Student: How does a nanobody grip a site where oily side chains lie among acids, amides and exposed backbone? The target is a YCII-related domain-containing protein from Actinomycetes.

Its sequence is: MQYSLLLHAPEPGDADVSPEQMASFQTAFDLYAKSLESAGVLVAVDILQPSSASTTVTLRDGNPRVQDGPFAASREQLAGSFVVDVPDLDAAIAWAEKNPGAQYGVIEIRPSAIVYRGGEWITTR

The starting nanobody is: QVQLVESGGGLVQAGGSLRLSCAASGFSLLFYVQAWYRQAPGKEREWVAAIFQLFGFRKYADSVKGRFTISRDNAKNTVYLQMNSLKPEDTAVYYCYVHGGSTYWGQGTQVTVSA

Co-folded model of the target and the binder:
Amino acid sequence: MQYSLLLHAPEPGDADVSPEQMASFQTAFDLYAKSLESAGVLVAVDILQPSSASTTVTLRDGNPRVQDGPFAASREQLAGSFVVDVPDLDAAIAWAEKNPGAQYGVIEIRPSAIVYRGGEWITTR
Amino acid sequence: QVQLVESGGGLVQAGGSLRLSCAASGFSLLFYVQAWYRQAPGKEREWVAAIFQLFGFRKYADSVKGRFTISRDNAKNTVYLQMNSLKPEDTAVYYCYVHGGSTYWGQGTQVTVSA
Repeated sequence: MQYSLLLHAPEPGDADVSPEQMASFQTAFDLYAKSLESAGVLVAVDILQPSSASTTVTLRDGNPRVQDGPFAASREQLAGSFVVDVPDLDAAIAWAEKNPGAQYGVIEIRPSAIVYRGGEWITTR
Repeated sequence: QVQLVESGGGLVQAGGSLRLSCAASGFSLLFYVQAWYRQAPGKEREWVAAIFQLFGFRKYADSVKGRFTISRDNAKNTVYLQMNSLKPEDTAVYYCYVHGGSTYWGQGTQVTVSA
């Protein structure tokens, strides 16, 4: 079963962490990604730029709109995702608890419905 | 070989601006912490500003908040320090710092702010 571990975090202009704590987060996330890979459960990791780099696009009644900024103005923003293939939700929760981002923000666990791969729509097991 | 090449230092009058650059070669800066440190004559090296891609982390020393801005250009593999409203007390050698598994230092660039 494939799950997205969606990392949400605050985006302060002056971080509430020291440079040493930044280095600790860097090391912890690197080890976390490697542990997922070593366990054979890692599908993808995507670390996003801050929400200020976002662009939104809508098409309403044939009228396109392209706007700077995130879809929703929020204190916590999507910062990245870890996509994992694990047996069940209990296994996904166990990995989410080990994610260093759980200490700083929120990990939202969302099961995949279907994926597009190699020209085909596939269910995840 | 990992190299950090600093540039942009020099002599400037108080109230002026400088932009320091630190270009990395031999590795990608993408998942590394970058920082600027400075050392004035007779003083210990002190941290000035830091940036890390995760969560958009940026942190400044109190003495430079509102005047200095750290940024990076991933395409050029370069980190910047924009220094505005410079003061004589900002006079120092500025060092580029990069951390990710190992720690790397640049050779330093001199900034001199005259009264």

Tutor: It has to cover nonpolar patches on a helix and a nearby strand while leaving polar groups with partners or water. Every structure and outcome here is a computational prediction about the interface, not a measurement. Numbering is sequential along each chain, with no antibody scheme. Edited residues are always the binder's, and the residues they touch are the target's.

Student: In CDR1, V33 rests on target M22 and Q26, and in CDR2, Q53 grazes L48 and Q49. Do V33->P and Q53->F reduce affinity?

Tutor: Yes, predicted affinity falls sharply, and no reliable binding arrangement emerges. Proline may distort the loop, or phenylalanine may not fit.

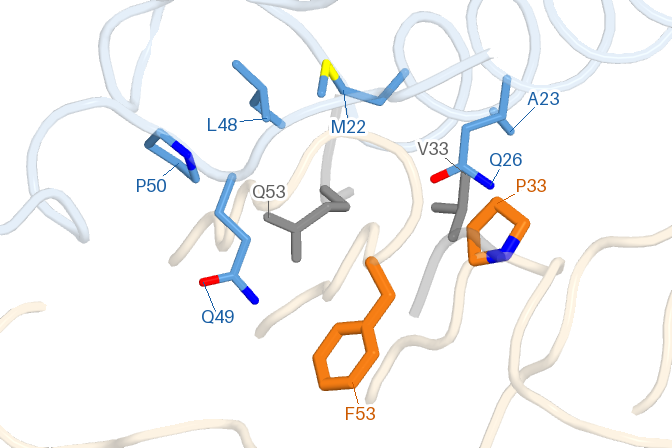
V33->P and Q53->F near target M22, Q26, L48 and Q49, with old side chains gray, new ones orange and target residues blue. Each close-up shows one of several predicted models, with close polar atoms joined by dashes; the description keeps to bonds found in a majority of the models.

Student: Binder L54 touches F29 and I47, while F55 nestles among L7, A9, F29, A79 and Y104. Do L54->Q and F55->I, with V33->Y, improve affinity?

Tutor: No, it is expected to drop steeply, with no dependable pose. Tyrosine may crowd the helix while the other edits weaken the nonpolar fit.

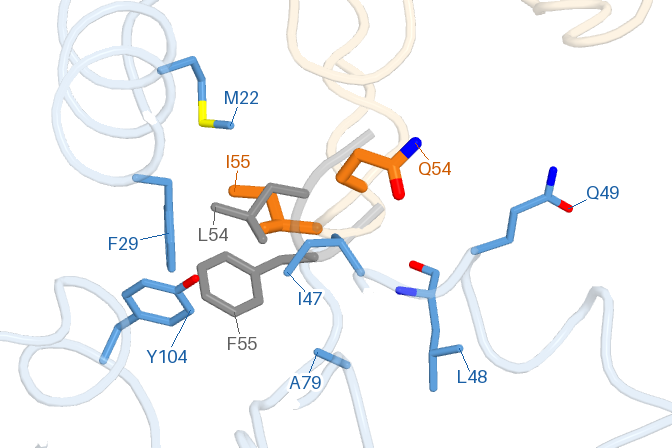
F55->I and L54->Q near target F29, I47, A79 and Y104.

Student: Binder A50 meets P19 and M22, and G56 skims P50. Do A50->I and G56->Y cost us anything?

Tutor: Yes, modelled binding is lost. I50 keeps the same partners and Y56 lies against Q49 and P50, but binder F55 leaves L7 and F29. The added bulk may lever it away.

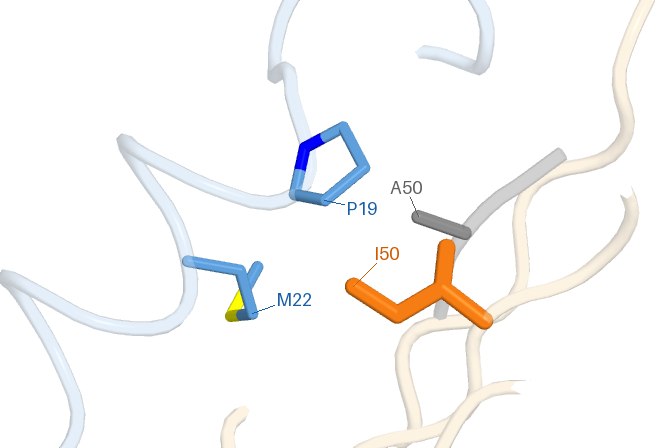
A50->I beside target P19 and M22.

Student: Back at the helix contact and the nonpolar pocket, say whether V33->L with F55->H hurts or helps.

Tutor: It hurts badly in the prediction, leaving the placement uncertain. Histidine may be too polar for that pocket, or leucine too long beside the helix.

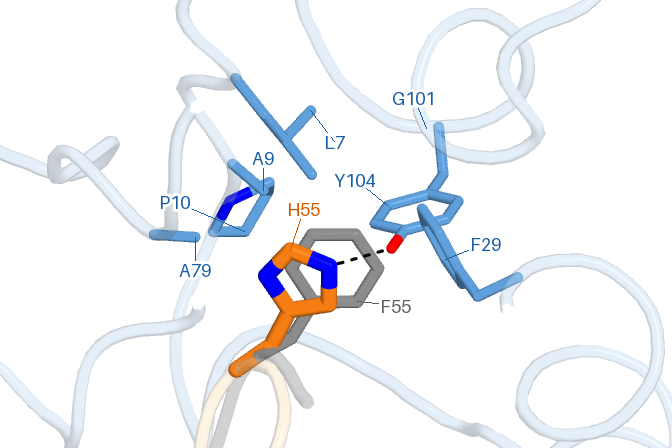
F55->H among target L7, A9, F29, A79 and Y104.

Student: Binder F52 covers M22, F25 and Q26, between the patches under A50 and L54. Does a design with A50->P, F52->L and L54->F retain less affinity than the start?

Tutor: Yes, it is computed to retain less. The proline keeps alanine's partners, but L52 misses F25, and F54 trades I47 for Q26. Thinner nonpolar coverage is a plausible cause.

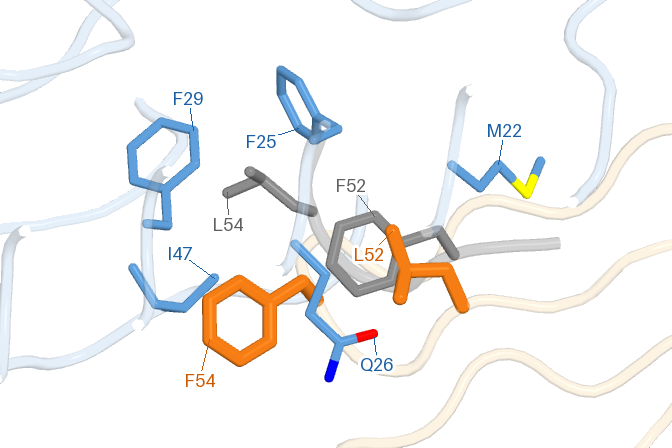
F52->L and L54->F against target M22, F25, Q26, F29 and I47.

Student: Binder F57 contacts V17, M22, F25 and Y104, and K59 hydrogen-bonds to the A15 backbone. If built, would a design with F57->W and K59->Y beat the start?

Tutor: Probably not; they are predicted to be about even, so the start stays. W57 keeps those partners, while Y59 gives up the bond and leans on P19. Binder W47 gains a hydrogen bond to E20, and L54 loses F29. Gains and losses may cancel.

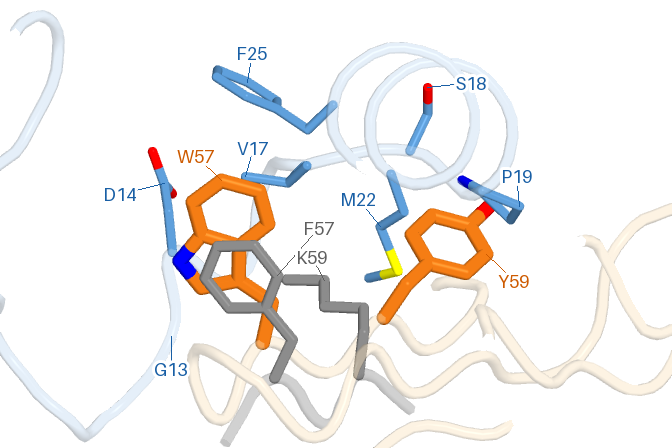
F57->W and K59->Y near target V17, P19, M22 and F25.

Student: Binder Y32 and S102 have no lasting contacts, and L54 lies on F29 and I47. Do Y32->N, L54->M and S102->R reduce affinity?

Tutor: No, they raise predicted affinity, and all three carry forward. M54 keeps both partners, N32 brushes Q26, R102 stays clear, and binder Q53 settles against P50. Flexible methionine may fit more comfortably, but the contacts do not clearly explain the gain.

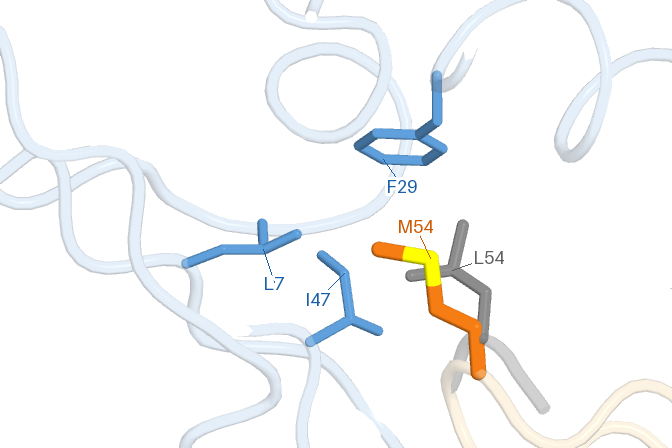
L54->M beside target L7, F29 and I47.

Student: Binder F57 now also touches A15, where K59 bonds, and G100 grazes Q26. Do F57->K, K59->R and G100->S improve on the best design so far?

Tutor: No, computed affinity plunges and the binder shifts. R59 forms a salt bridge with D14 and bonds to the P12 and G13 backbone, but K57 touches only P50, and S100 nothing steadily. Binder F55 loses L7 and A9. The new polar bonds may not repay the disrupted packing.

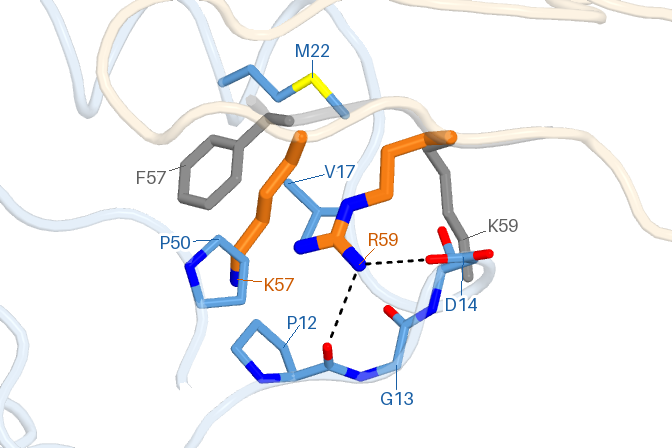
K59->R and F57->K near target P12, G13, D14 and P50, with the old binder laid onto the new pose.

Student: Binder A50 sits on P19 and M22, and Q53 on Q49 and P50. Do A50->S and Q53->T cost any binding?

Tutor: Yes, the predicted loss is large, with no trustworthy pose. A hydroxyl may be unwelcome on that oily patch, or branched threonine may strain CDR2.

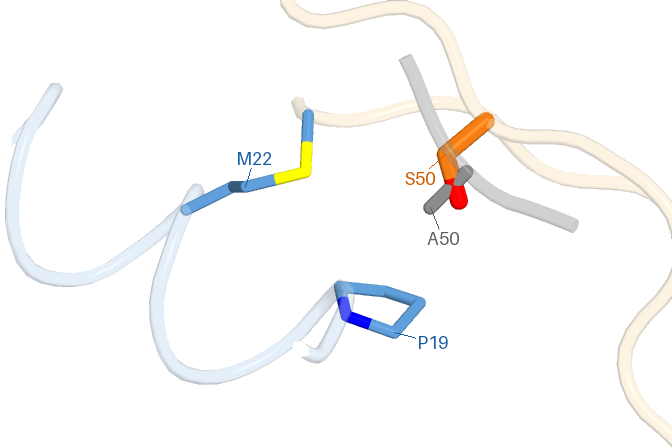
A50->S beside target P19 and M22.

Student: Binder F31 touches Q26, F29 and D30, and its backbone bonds to Q26. A50 and F57 share target M22. Do F31->Y, A50->P and F57->Y hurt or help?

Tutor: They hurt modelled binding. The proline keeps P19 and M22, but Y31 retains only the backbone bond and Y57 moves to P12. Binder M54 loses I47 and F55 loses L7, suggesting that CDR2 is less well seated.

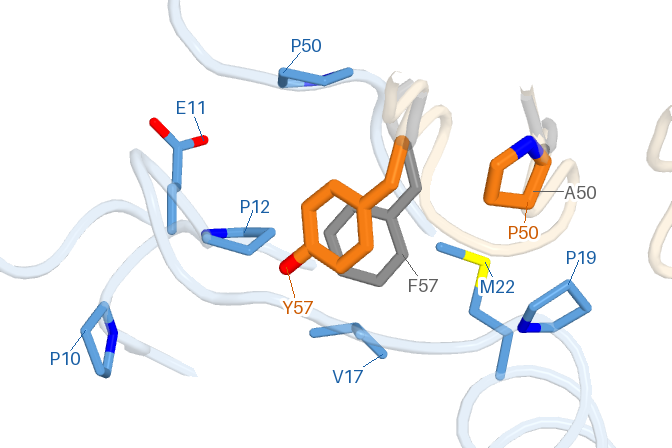
F57->Y and A50->P near target P12, V17, P19 and M22, with the old binder laid onto the new pose.

Student: With binder F31 still on the helix, Q53 on Q49 and P50, and F55 in its pocket, do F31->Q, Q53->L and F55->L leave less affinity?

Tutor: Yes, less is expected. Q31 adds hydrogen bonds to Q26 but leaves F29 and D30, L53 merely skims I47 and L48, and L55 exchanges A9 and A79 for F25. Hydrogen bonds must compete with water, so they may not offset the altered packing.

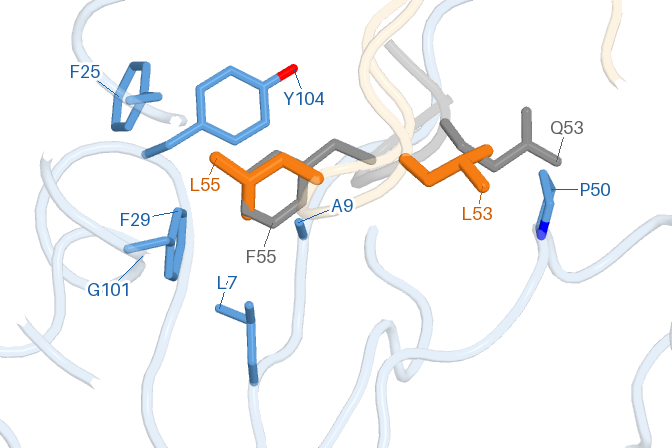
F55->L and Q53->L near target L7, A9, F25, F29 and P50.

Student: Binder F52 now covers M22 and Q26 alongside F31, R58 pairs backbones with A15, and Q34 has no stable partner. Would F31->G, Q34->L, F52->M and R58->I beat the best design so far?

Tutor: Most likely, yes: predicted binding improves, and all four carry forward. G31 keeps the Q26 bond, M52 reaches F25 as well as M22 and Q26, and L34 and I58 make no lasting contact. The binder shifts, bringing its V33, A35 and Y37 onto P19, while F55 leaves A9 and Y104. Enclosing that proline may be the benefit, though no single edit can claim it.

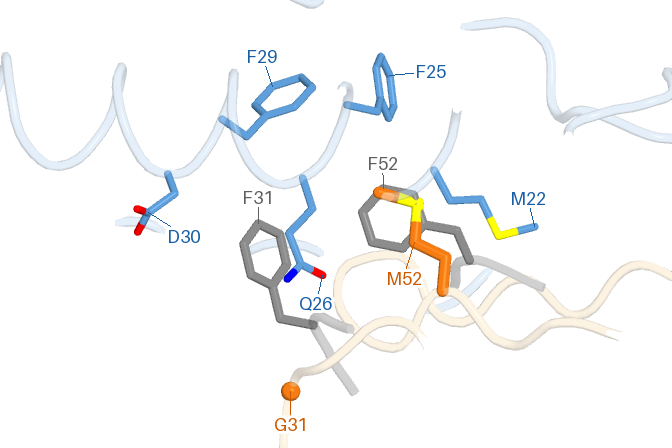
F52->M and F31->G along target M22, F25, Q26, F29 and D30.

Student: Next to binder M52 on the helix, M54 touches Q26, F29 and I47. In CDR3, H99 meets A23 and G100 brushes Q26. Do M52->F, M54->L, H99->Y and G100->V reduce affinity?

Tutor: Yes, they reduce computed affinity. L54 keeps its partners and Y99 adds a hydrogen bond to T27, but F52 loses Q26, V100 stays clear, and binder A50 loses P19. This pose may prefer the pliable methionines.

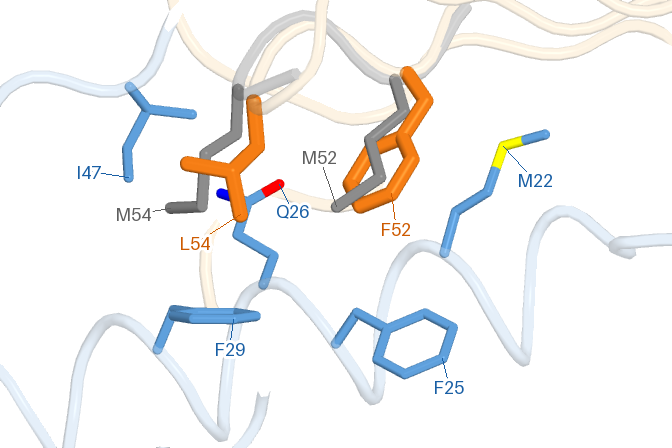
M54->L and M52->F against target M22, F25, Q26, F29 and I47.

Student: Binder A35 and Y97 touch P19, G56 grazes Q49 and P50, and F57 now lies on E11, P12 and P50. Do A35->V, G56->D, F57->Y and Y97->M improve affinity?

Tutor: No, predicted affinity drops greatly. D56 hydrogen-bonds to Q49, and Y57 meets P12 and M22. V35 keeps P19, but binder M97, V33 and Y37 all lack that contact, so opening the enclosure is a likely cost.

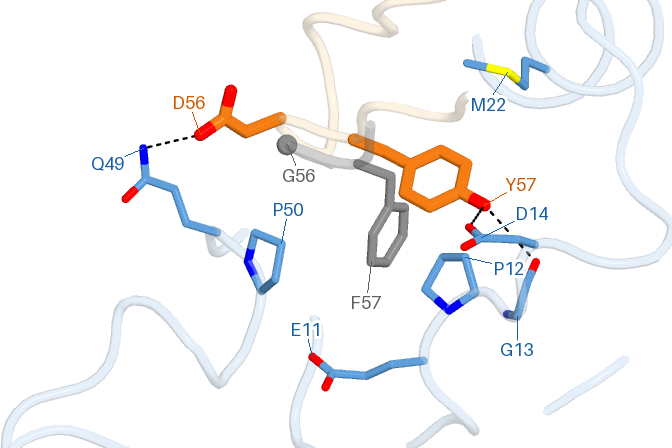
F57->Y and G56->D near target E11, P12, M22, Q49 and P50.

Student: Binder F55 now touches F29, I47 and A79, with A35 on P19. Do A35->R and F55->Y cost us anything?

Tutor: Yes, a great deal of modelled binding, and no convincing complex forms. Arginine probably brings too much bulk and charge beside target P19, and tyrosine's hydroxyl may suit its oily surroundings poorly.

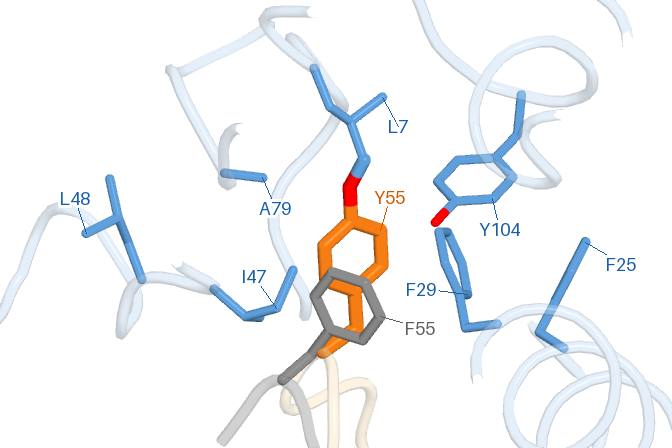
F55->Y among target F25, F29, I47 and A79.

Student: Binder G31 bonds to Q26, M52 spans M22, F25 and Q26, and F55 and F57 cover the F29 and P12 patches. Say whether G31->A, M52->F, F55->Y and F57->I hurt or help.

Tutor: They are predicted to hurt severely. A31 keeps the bond, but F52 slides toward V17, S18 and P19, Y55 touches only M22, and I57 only P50. CDR2 seems to lose its nonpolar footholds.

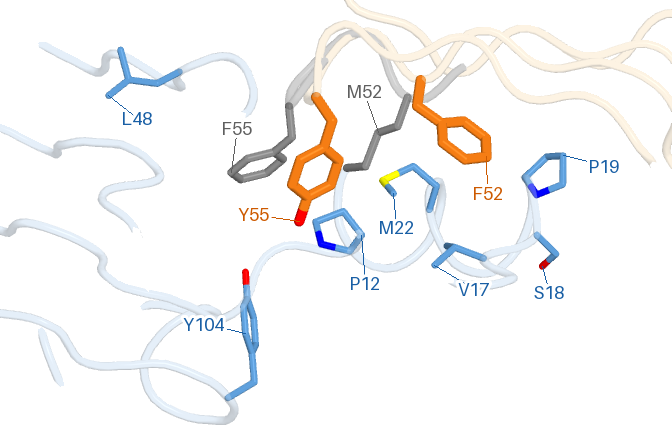
F55->Y and M52->F near target V17, S18, P19 and M22.

Student: Binder I51 skims M22, G56 skims Q49 and P50, and G31 holds Q26. Does a design with G31->R, I51->L and G56->H retain less affinity?

Tutor: Yes, far less is expected. R31 keeps the bond, H56 meets Q49, and L51 has no steady partner. Binder M54 loses F29, and K59 loses a bond to the G13 backbone. Replacing the glycines may restrict the loops, though these contact changes seem modest for such a fall.

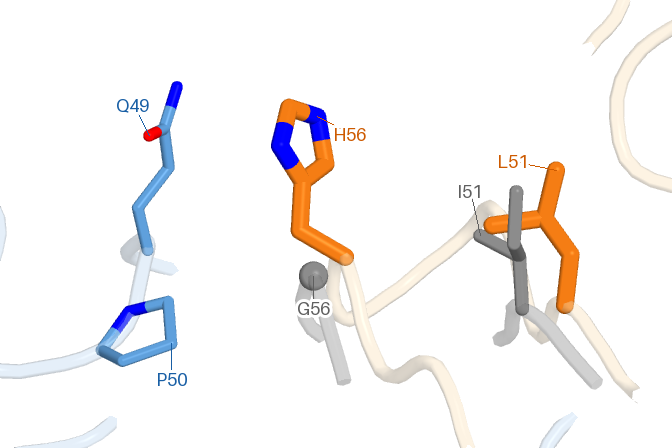
G56->H and I51->L with target Q49 and P50.

Student: Binder L29 has no lasting contact, and H99 rests on A23. If built, would a design with L29->I and H99->N beat the best design so far?

Tutor: Most likely, yes: computed binding improves, and both edits are kept. I29 stays off the target and N99 keeps A23. Binder V33 gains A23, and the backbones of Q53 and M54 bond to Q26, although A50 loses P19 and M54 loses F29. The loops may settle better around the helix.

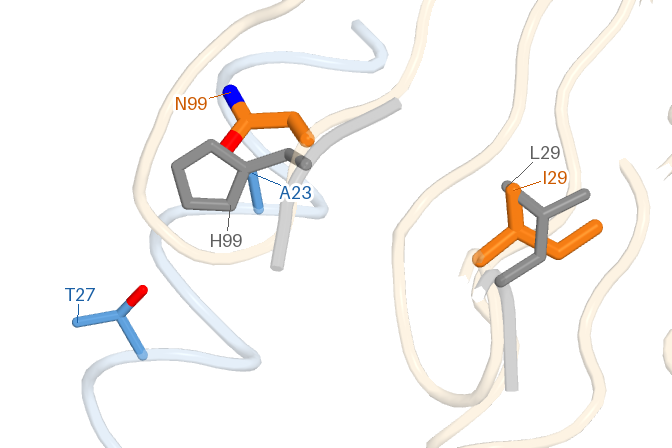
H99->N and L29->I with target A23 and T27.

Student: Binder Y97 covers P19 and E20, N99 touches A23, and G31 bonds to Q26. Do G31->P, Y97->Q and N99->S reduce affinity?

Tutor: Yes, predicted affinity falls. P31 keeps the bond, but Q97 only brushes P19, S99 only brushes P19 and A23, and binder Y37 loses a hydrogen bond to E20. New contacts elsewhere, including a bond from binder G100 to T27, apparently cannot replace that coverage.

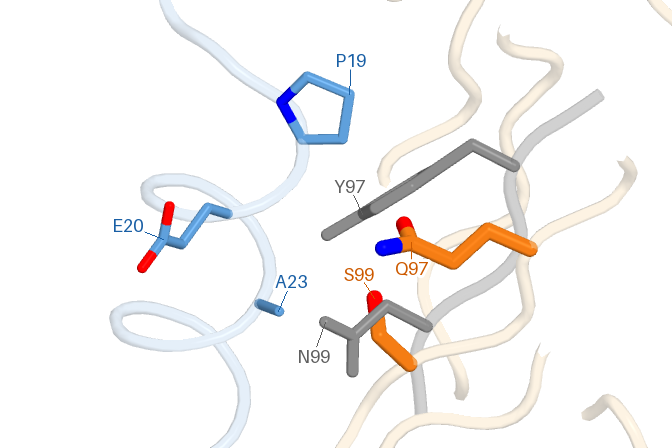
Y97->Q and N99->S near target P19, E20 and A23.

Student: Which design is best overall?

Tutor: The one combining L29->I, F31->G, Y32->N, Q34->L, F52->M, L54->M, R58->I, H99->N and S102->R. It is predicted to bind far better than the start, with a confidently modelled interface.

Its sequence is: QVQLVESGGGLVQAGGSLRLSCAASGFSILGNVLAWYRQAPGKEREWVAAIMQMFGFIKYADSVKGRFTISRDNAKNTVYLQMNSLKPEDTAVYYCYVNGGRTYWGQGTQVTVSA

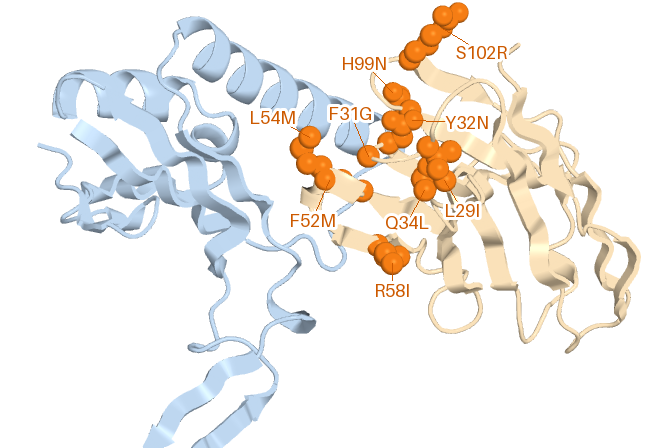
The final complex, with the target pale blue, the binder pale orange and side chains that differ from the start as orange spheres.

Student: What does this target want from a binder?

Tutor: The predictions favor a close wrap around its helix, though grouped edits make each preference an inference. Target P19 is enclosed by the binder's small V33 and A35 and aromatic Y37, W47 and Y97. Binder A50 sits on M22, and compact N99 on A23. Flexible methionines at binder positions 52 and 54 reach from the helix to target I47, with F55 on F29 and I47, and F57 on E11, P12 and P50.

Polar groups get partners too. Target Q26 bonds to the binder's backbone at 31, 53 and 54, and target E20 to Y37. Binder K59 holds the G13 and A15 backbone, and K65 forms a salt bridge with D14.

The predictions disfavor designs that enlarge binder positions 33, 35 or 50, replace the glycines at 31 and 56, swap out Q53 or Y97, or put polar or nonaromatic side chains at 55 and 57. Above all, they favor keeping the nonpolar fit intact over adding a hydrogen bond at its expense.